The target is a bacterial protein containing a thioesterase domain. The site on it brings together the proline-rich loops at both ends of the chain shown here, along with nearby strands and part of a helix.

The target sequence: MPCIKPPLSPFGAFVGVTIDDYAEGKATCSIVLKDCHLNNGGRVHGGVLSSLADTAAGAAVRSVRPEHTFAATTDLSISFLRPPTGDKLTAVAEVFHAGKQLYRVEINIFSKNKLVAKSEATFMIVEAMIPPR

The starting design, an 83-residue minibinder: HSSDADEALYEAIIEAHAGEGREEARDFIREVEGPSWDEDENDDLDVPPDVDLYEDGSFNLYFPYFNYATGELKVVIVPYAAQ

The two are predicted to dock like this:
């Protein structure tokens, strides 16, 4: 049973996401917004919100996936509800269904304690092979 | 401080073992699934493997392989005993 979880993926680190906490099918991730996260209209790029949601969902799944399994995102949907107005985004993810082959995760993203986006993700759980040698 | 120590430990594991582990995983998938499974245009990318690290110091490296012809994803674990 894994005891120490790895940090971010290289892409998560490139975007600037931090994993603040994860355990028991839940995770909290955040990002401090910089100019590189803005679109041409000066608003937070939707891709930043999607990356934050996926990272948080992955952390939540990793906290409860079975030993010797790999979780891959198969679907991510996101609804942009309000423009973010602060300089920090916080995503809260929770696994709400953990089947043998599919895990489903709900993610809420906040700016200044207001819900700015809501996402759902599905992960495929793959049992890994271990070479006999 | 403990978060920084954990990150350093993971980086050391990856630096020390990811290359040899990837070669072992590739040899295995090639043996059991055939050479067409190890053809990946992204082999030259230095992408770190997922790591499961246990309290006794043992760890598993996870190497995913995607077959574009069939759509199958297979994952190979290369295990390392505690030192």
């Amino acid at each position: 049973m894994p005891c120490i979880k790895p940090p971010l993926s290289p892409f998560g680190a490139f975007v600037g996401v931090t994993i603040d906490d994860y355990a028991e099918g839940k995770a909290t991730c955040s990002i401090v917004l910089k100019d590189c996260h803005l679109n041409n209209g000066g608003r937070v790029h939707g891709g930043v919100l999607s990356s934050l949601a996926d990272t948080a969902a992955g952390a939540a799944v990793r906290s409860v996936r079975p030993e010797h399994t790999f979780a891959a995102t198969t679907d991510l949907s996101i609804s942009f509800l309000r423009p973010p107005t602060g300089d920090k985004l916080t995503a809260v993810a929770e696994v709400f269904h953990a089947g043998k082959q599919l895990y489903r995760v709900e993610i809420n993203i906040f700016s200044k304690n207001k819900l700015v986006a809501k996402s759902e993700a599905t992960f495929m759980i793959v049992e890994a092979m271990i070479p006999p040698r | 401080h403990s978060s920084d120590a954990d990150e350093a430990l993971y980086e050391a594991i990856i630096e020390a073992h990811a290359g040899e582990g990837r070669e072992e995983a590739r040899d295995f998938i090639r043996e059991v699934e055939g050479p067409s499974w190890d053809e990946d245009e992204n082999d030259d990318l230095d992408v770190p493997p997922d790591v499961d690290l246990y309290e006794d110091g043992s760890f598993n490296l996870y190497f995913p392989y995607f077959n574009y012809a069939t759509g199958e994803l297979k994952v190979v674990i290369v295990p390392y005993a505690a030192q």

All the structures and outcomes that follow are model predictions, and none has been checked in the lab. Each mutant is built on the current lead and compared with it, and its mutations are kept only if it comes out ahead.

The first mutant changes F to A at position 28, in the binder's first helix, and is predicted to bind worse. The phenylalanine rests against the target's M129, P131 and P132, and with alanine there is no reliable model of the complex. A methyl group is probably too small to cover this nonpolar stretch.

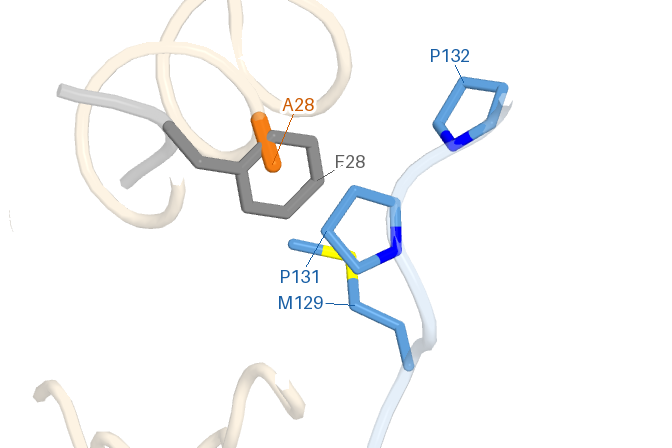
F to A at position 28, with the old side chain in gray, the new one in orange and target residues M129, P131 and P132 in blue. Only one of the repeated predictions is pictured each time, with dashes for its possible hydrogen bonds; some don't hold up in repeat predictions, and the text doesn't count them.

Y to L at position 10, in the same helix, leaves the prediction about level. Tyrosine hydrogen-bonds to the target backbone at I4 and K5 and lies along K5, P6 and P7. Leucine gives up those bonds but touches all four residues, so nonpolar contact may be enough here.

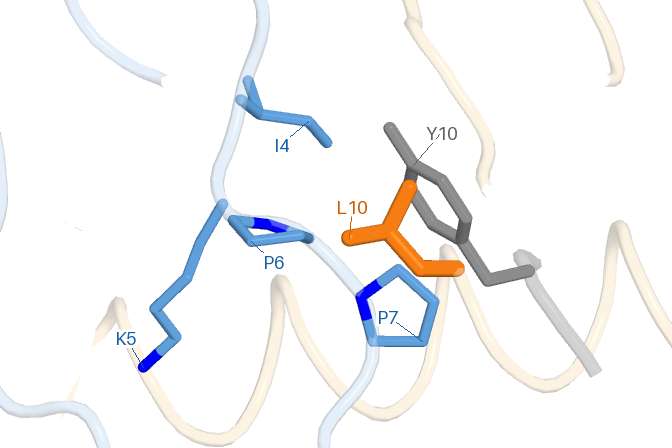
Y to L at position 10, beside target residues I4, K5, P6 and P7.

With E to Q at position 7, the design comes out ahead in the prediction and becomes the current lead. This helix residue keeps its contact with the target's P7 and adds a hydrogen bond to the backbone of L8. Glutamine's amide can donate such a bond where glutamate cannot, which may explain the gain. Elsewhere, binder Y65 picks up a contact with target M129.

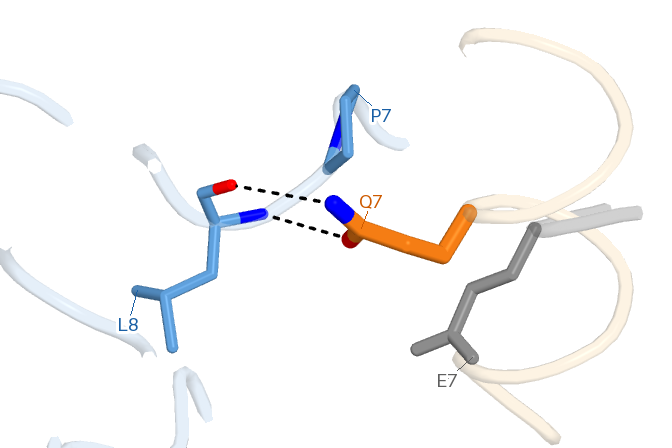
E to Q at position 7, with target residues P7 and L8.

D to E at position 50, in the first strand, makes no real predicted difference. Both acids form a salt bridge with the target's R62, and the longer glutamate also reaches F70, to no evident benefit.

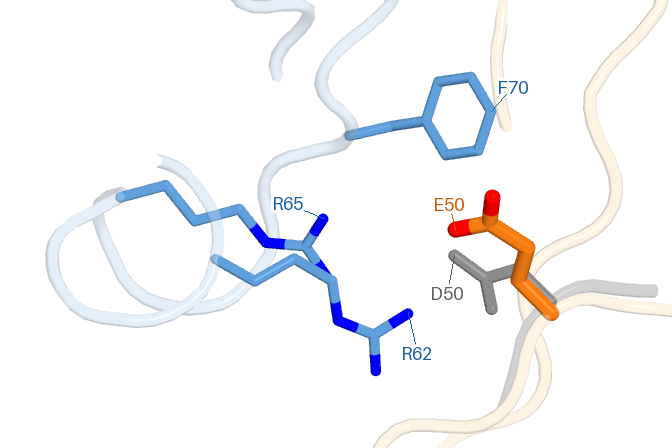
D to E at position 50, near target residues R62, R65 and F70.

For Y to D at position 10, the predicted effect is negative. Aspartate makes no lasting contact in place of tyrosine's hold on target I4, P6 and P7, and binder Q7 loses its contacts too. A short, charged side chain seems a poor partner for proline rings, where leucine is tolerated.

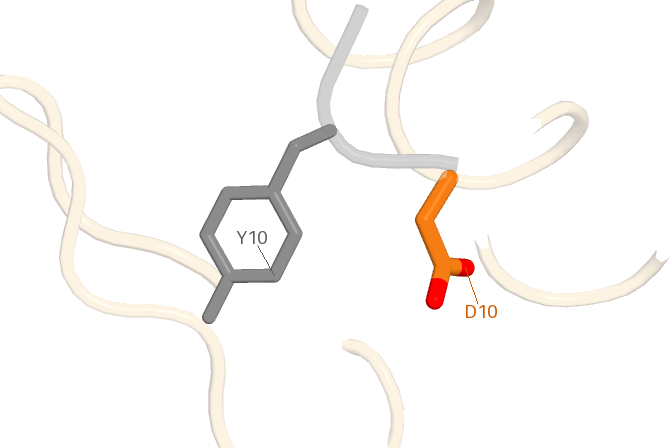
Y to D at position 10, with the earlier binder superimposed on the new pose.

The mutant with D to P at position 50 is predicted to bind far worse. Aspartate pairs with the target's R62, whereas the proline version cannot be placed on the target with confidence. Proline restricts the backbone and lacks an amide hydrogen, so the damage may come from distorting the strand more than from removing a charge.

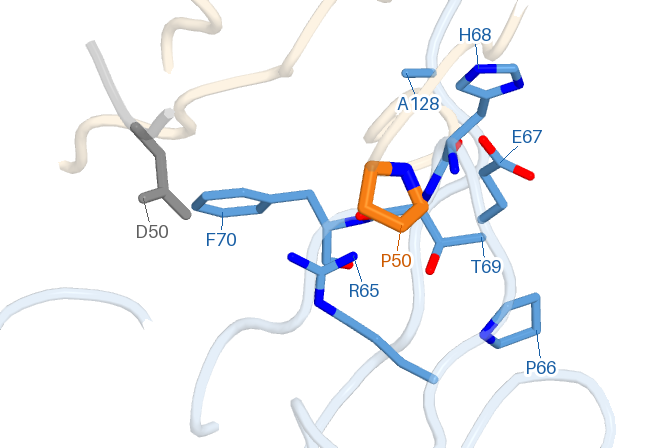
D to P at position 50, overlaid on the earlier pose, with target residues R65 through F70 and A128.

The next mutant combines D to P at position 43, Y to H at position 62 and L to F at position 73, and it comes out behind in the prediction. Position 43, in the second helix, has no stable contact either way. In the second strand, histidine only grazes target R65, T69 and F70, where tyrosine sits against H68 and A128. In the third, position 73 trades target M124 and V126 for F70. The loss cannot be assigned to any one mutation.

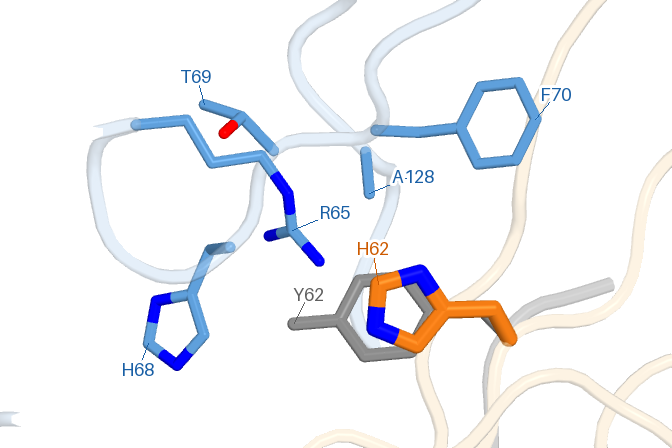
Y to H at position 62, among target residues R65, H68, T69, F70 and A128.

Together, D to L at position 6, D to A at position 52 and Y to W at position 54 have a strongly negative predicted effect. In the current lead, binder D6 touches target I4, binder D52 forms salt bridges with target R62 and R65, and binder Y54 meets target M1. The mutant yields no trustworthy complex. The missing acid at 52 is a plausible cause, though this mutant does not isolate it.

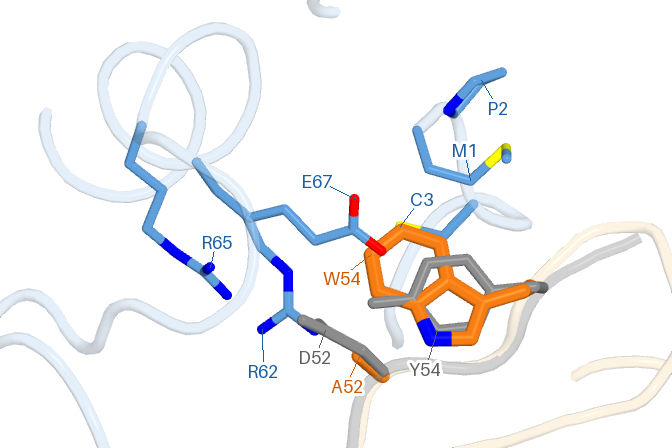
Y to W at position 54 and D to A at position 52, overlaid on the earlier pose near target M1, P2, C3, R62 and R65.

Back in the first helix, E to W at position 24 is predicted to bind worse. A salt bridge with the target's R133 gives way to contact with P131, and binder Q7 slips off target P7. The large ring apparently does not repay the lost charge pair.

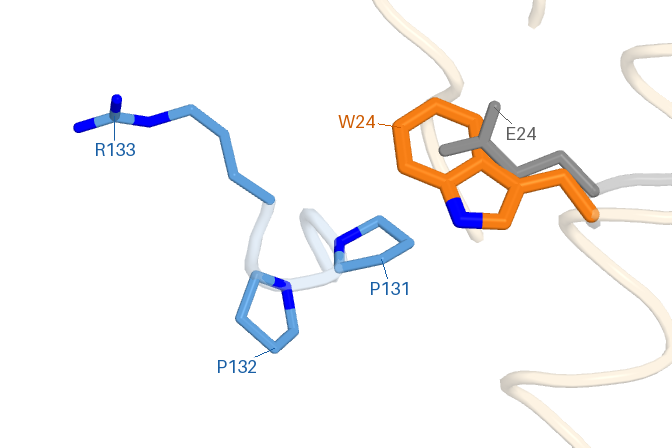
E to W at position 24, with target residues P131, P132 and R133.

V to S at position 76 falls far behind in the prediction. This third-strand valine sits against the target's P131, and with serine the binder's placement becomes uncertain. Valine is both nonpolar and well suited to strands, and either property could matter.

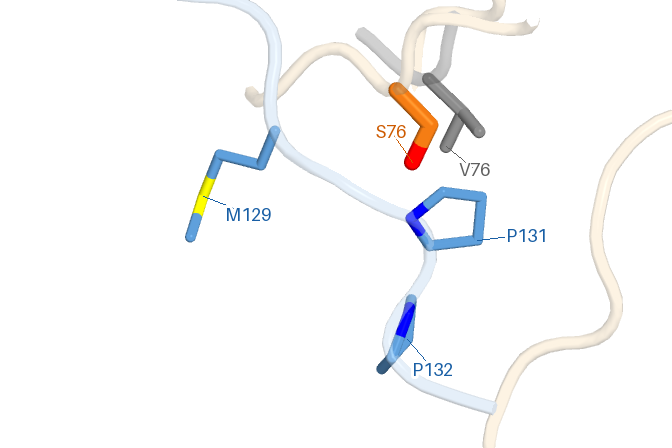
V to S at position 76, beside target residues M129, P131 and P132.

Changing H to K at position 1 is about neutral in the prediction. Histidine at this end of the binder only brushes target K5 and D20, and lysine finds no consistent partner, so there seems little to lose.

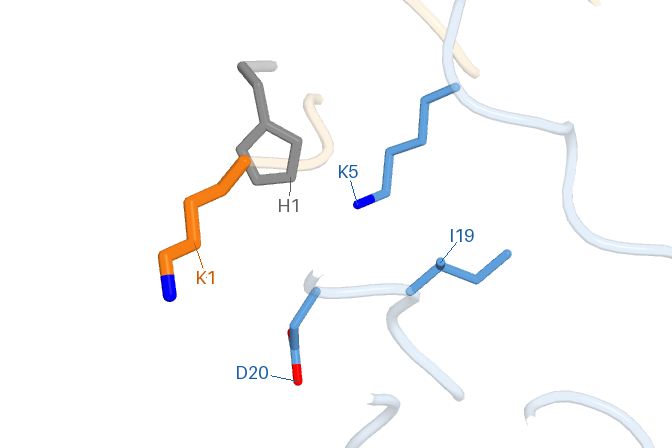
H to K at position 1, with target residues K5, I19 and D20.

Y to R at position 62 is predicted to bind much worse. Tyrosine's contacts with target H68 and A128 are replaced by a hydrogen bond to the backbone of T69, and the new positive charge lands close to the target's R65. Repulsion and the loss of ring packing probably outweigh that bond.

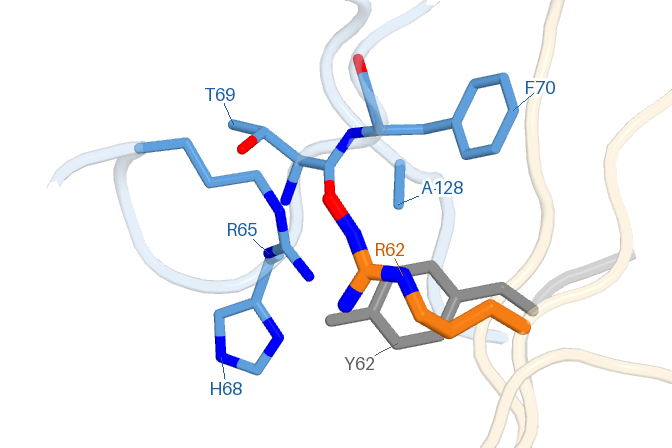
Y to R at position 62, among target residues R65, H68, T69, F70 and A128.

A mutant carrying F to A at position 28, D to F at position 52 and Y to F at position 54 comes out far behind in the prediction. The original residues engage the target's M129, P131 and P132, its R62 and R65, and its M1, respectively. No dependable structure shows what the replacements do. The alanine is already unfavorable alone, and the other two may add to the cost.

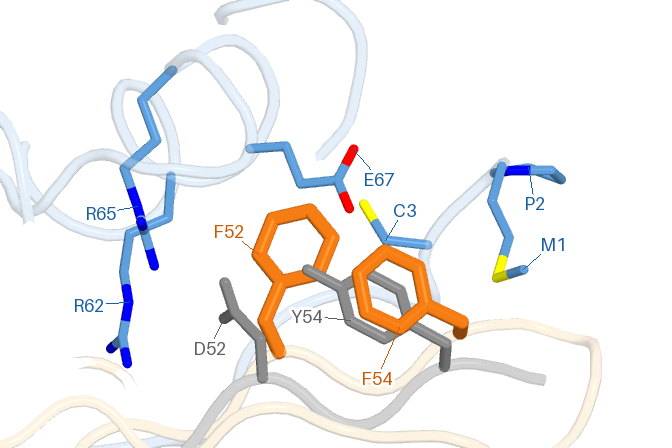
Y to F at position 54 and D to F at position 52, near target M1, P2, C3, R62 and R65.

The predicted effect of Y to V at position 54 is negative. From the first strand, tyrosine reaches the target's M1, while valine only skims P2. It is probably too short to meet the tip of the target chain.

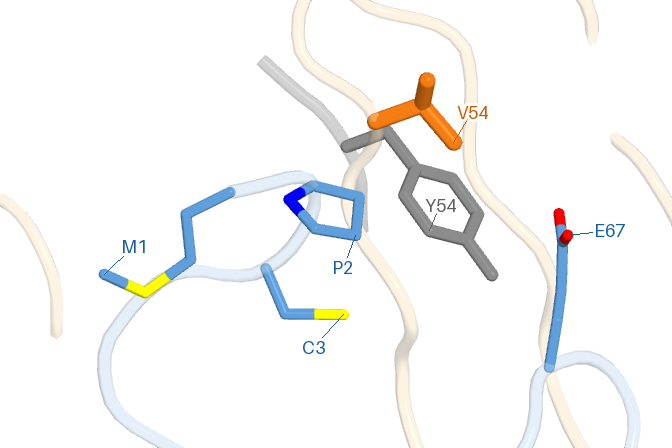
Y to V at position 54, with target residues M1, P2, C3 and E67.

Next come D to F at position 50, Y to F at position 62 and V to I at position 78. This mutant is predicted to bind better, and all three mutations join Q7 in the current lead. Both new rings settle against the target's F70, with position 50 giving up its salt bridge to target R62 and position 62 shifting from target H68 and A128. In the third strand, isoleucine meets target P131, where valine hardly reaches R133. Added nonpolar contact may explain the gain, but no single mutation can take the credit.

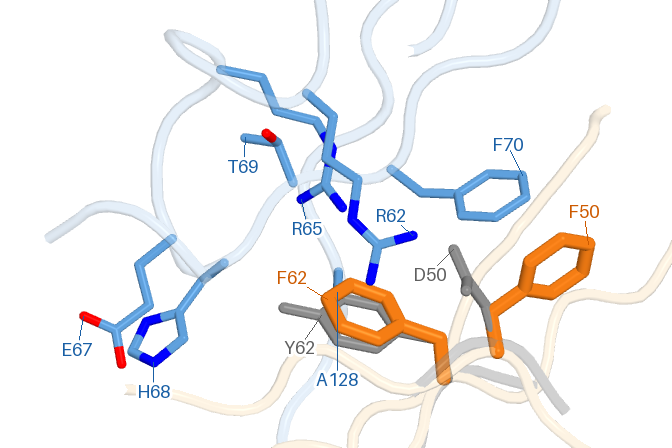
Y to F at position 62 and D to F at position 50, with target residues including R62, H68, F70 and A128.

On its own, D to F at position 52 has a large negative effect in the prediction. The aspartate touches target C3 and pairs with both R62 and R65, and with phenylalanine no convincing bound arrangement emerges. Those two arginines appear to need an acid opposite them, which also fits both earlier mutants that remove it.

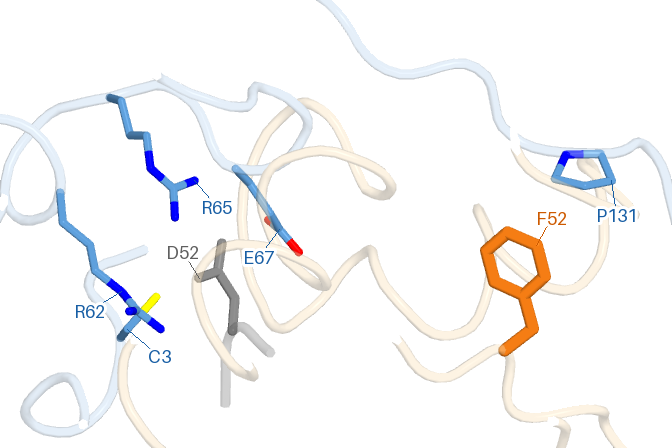
D to F at position 52, overlaid on the earlier pose, with target residues including C3, R62 and R65.

I to M at position 77, in the third strand, comes out ahead in the prediction and is kept. Methionine preserves the backbone hydrogen bond with target M129 and the contacts with H68 and I130, but lets go of A128. Binder F62 now touches target A128 and T69, and binder D6 meets target I4. The flexible, unbranched side chain may give its neighbors room to settle.

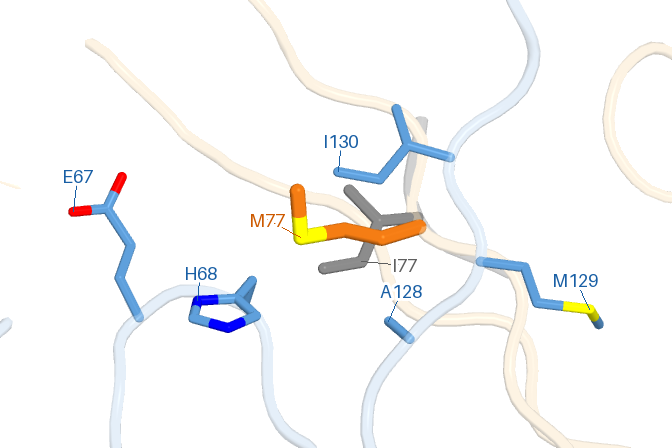
I to M at position 77, beside target residues H68, A128, M129 and I130.

That mutant is the best design overall. It carries E to Q at position 7, D to F at 50, Y to F at 62, I to M at 77 and V to I at 78. Its interface is modelled with confidence, and it is predicted to bind far better than the start.

The final sequence: HSSDADQALYEAIIEAHAGEGREEARDFIREVEGPSWDEDENDDLDVPPFVDLYEDGSFNLFFPYFNYATGELKVVMIPYAAQ

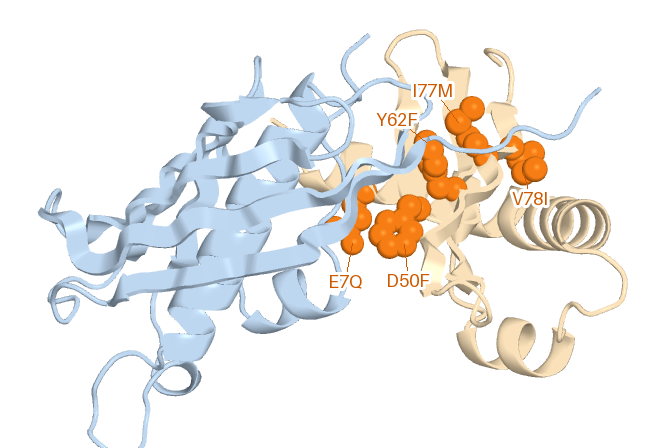
The whole final complex, with the target in pale blue, the binder in pale orange and the side chains that differ from the start as orange spheres.

The predictions favor a binder that holds both ends of the target chain through backbone hydrogen bonds, from binder L53 to target I4 and from binder V75 and M77 to target M129. Along the target's N-terminal loop, they prefer glutamine at binder position 7, tyrosine or leucine at 10, and tyrosine over valine at 54. The C-terminal loop suits nonpolar side chains, with phenylalanine at binder position 28, valine at 76 and methionine at 77. Phenylalanines at 50 and 62 against target F70, with isoleucine at 78, are favored as a set. Acids are preferred at 52, facing target R62 and R65, and at 24, near target R133.

The changes to avoid, by these predictions, are small or polar replacements that strip packing from the target's prolines, a proline in the strand at 50, a positive charge at binder position 62, and a nonpolar ring in place of the aspartate at 52.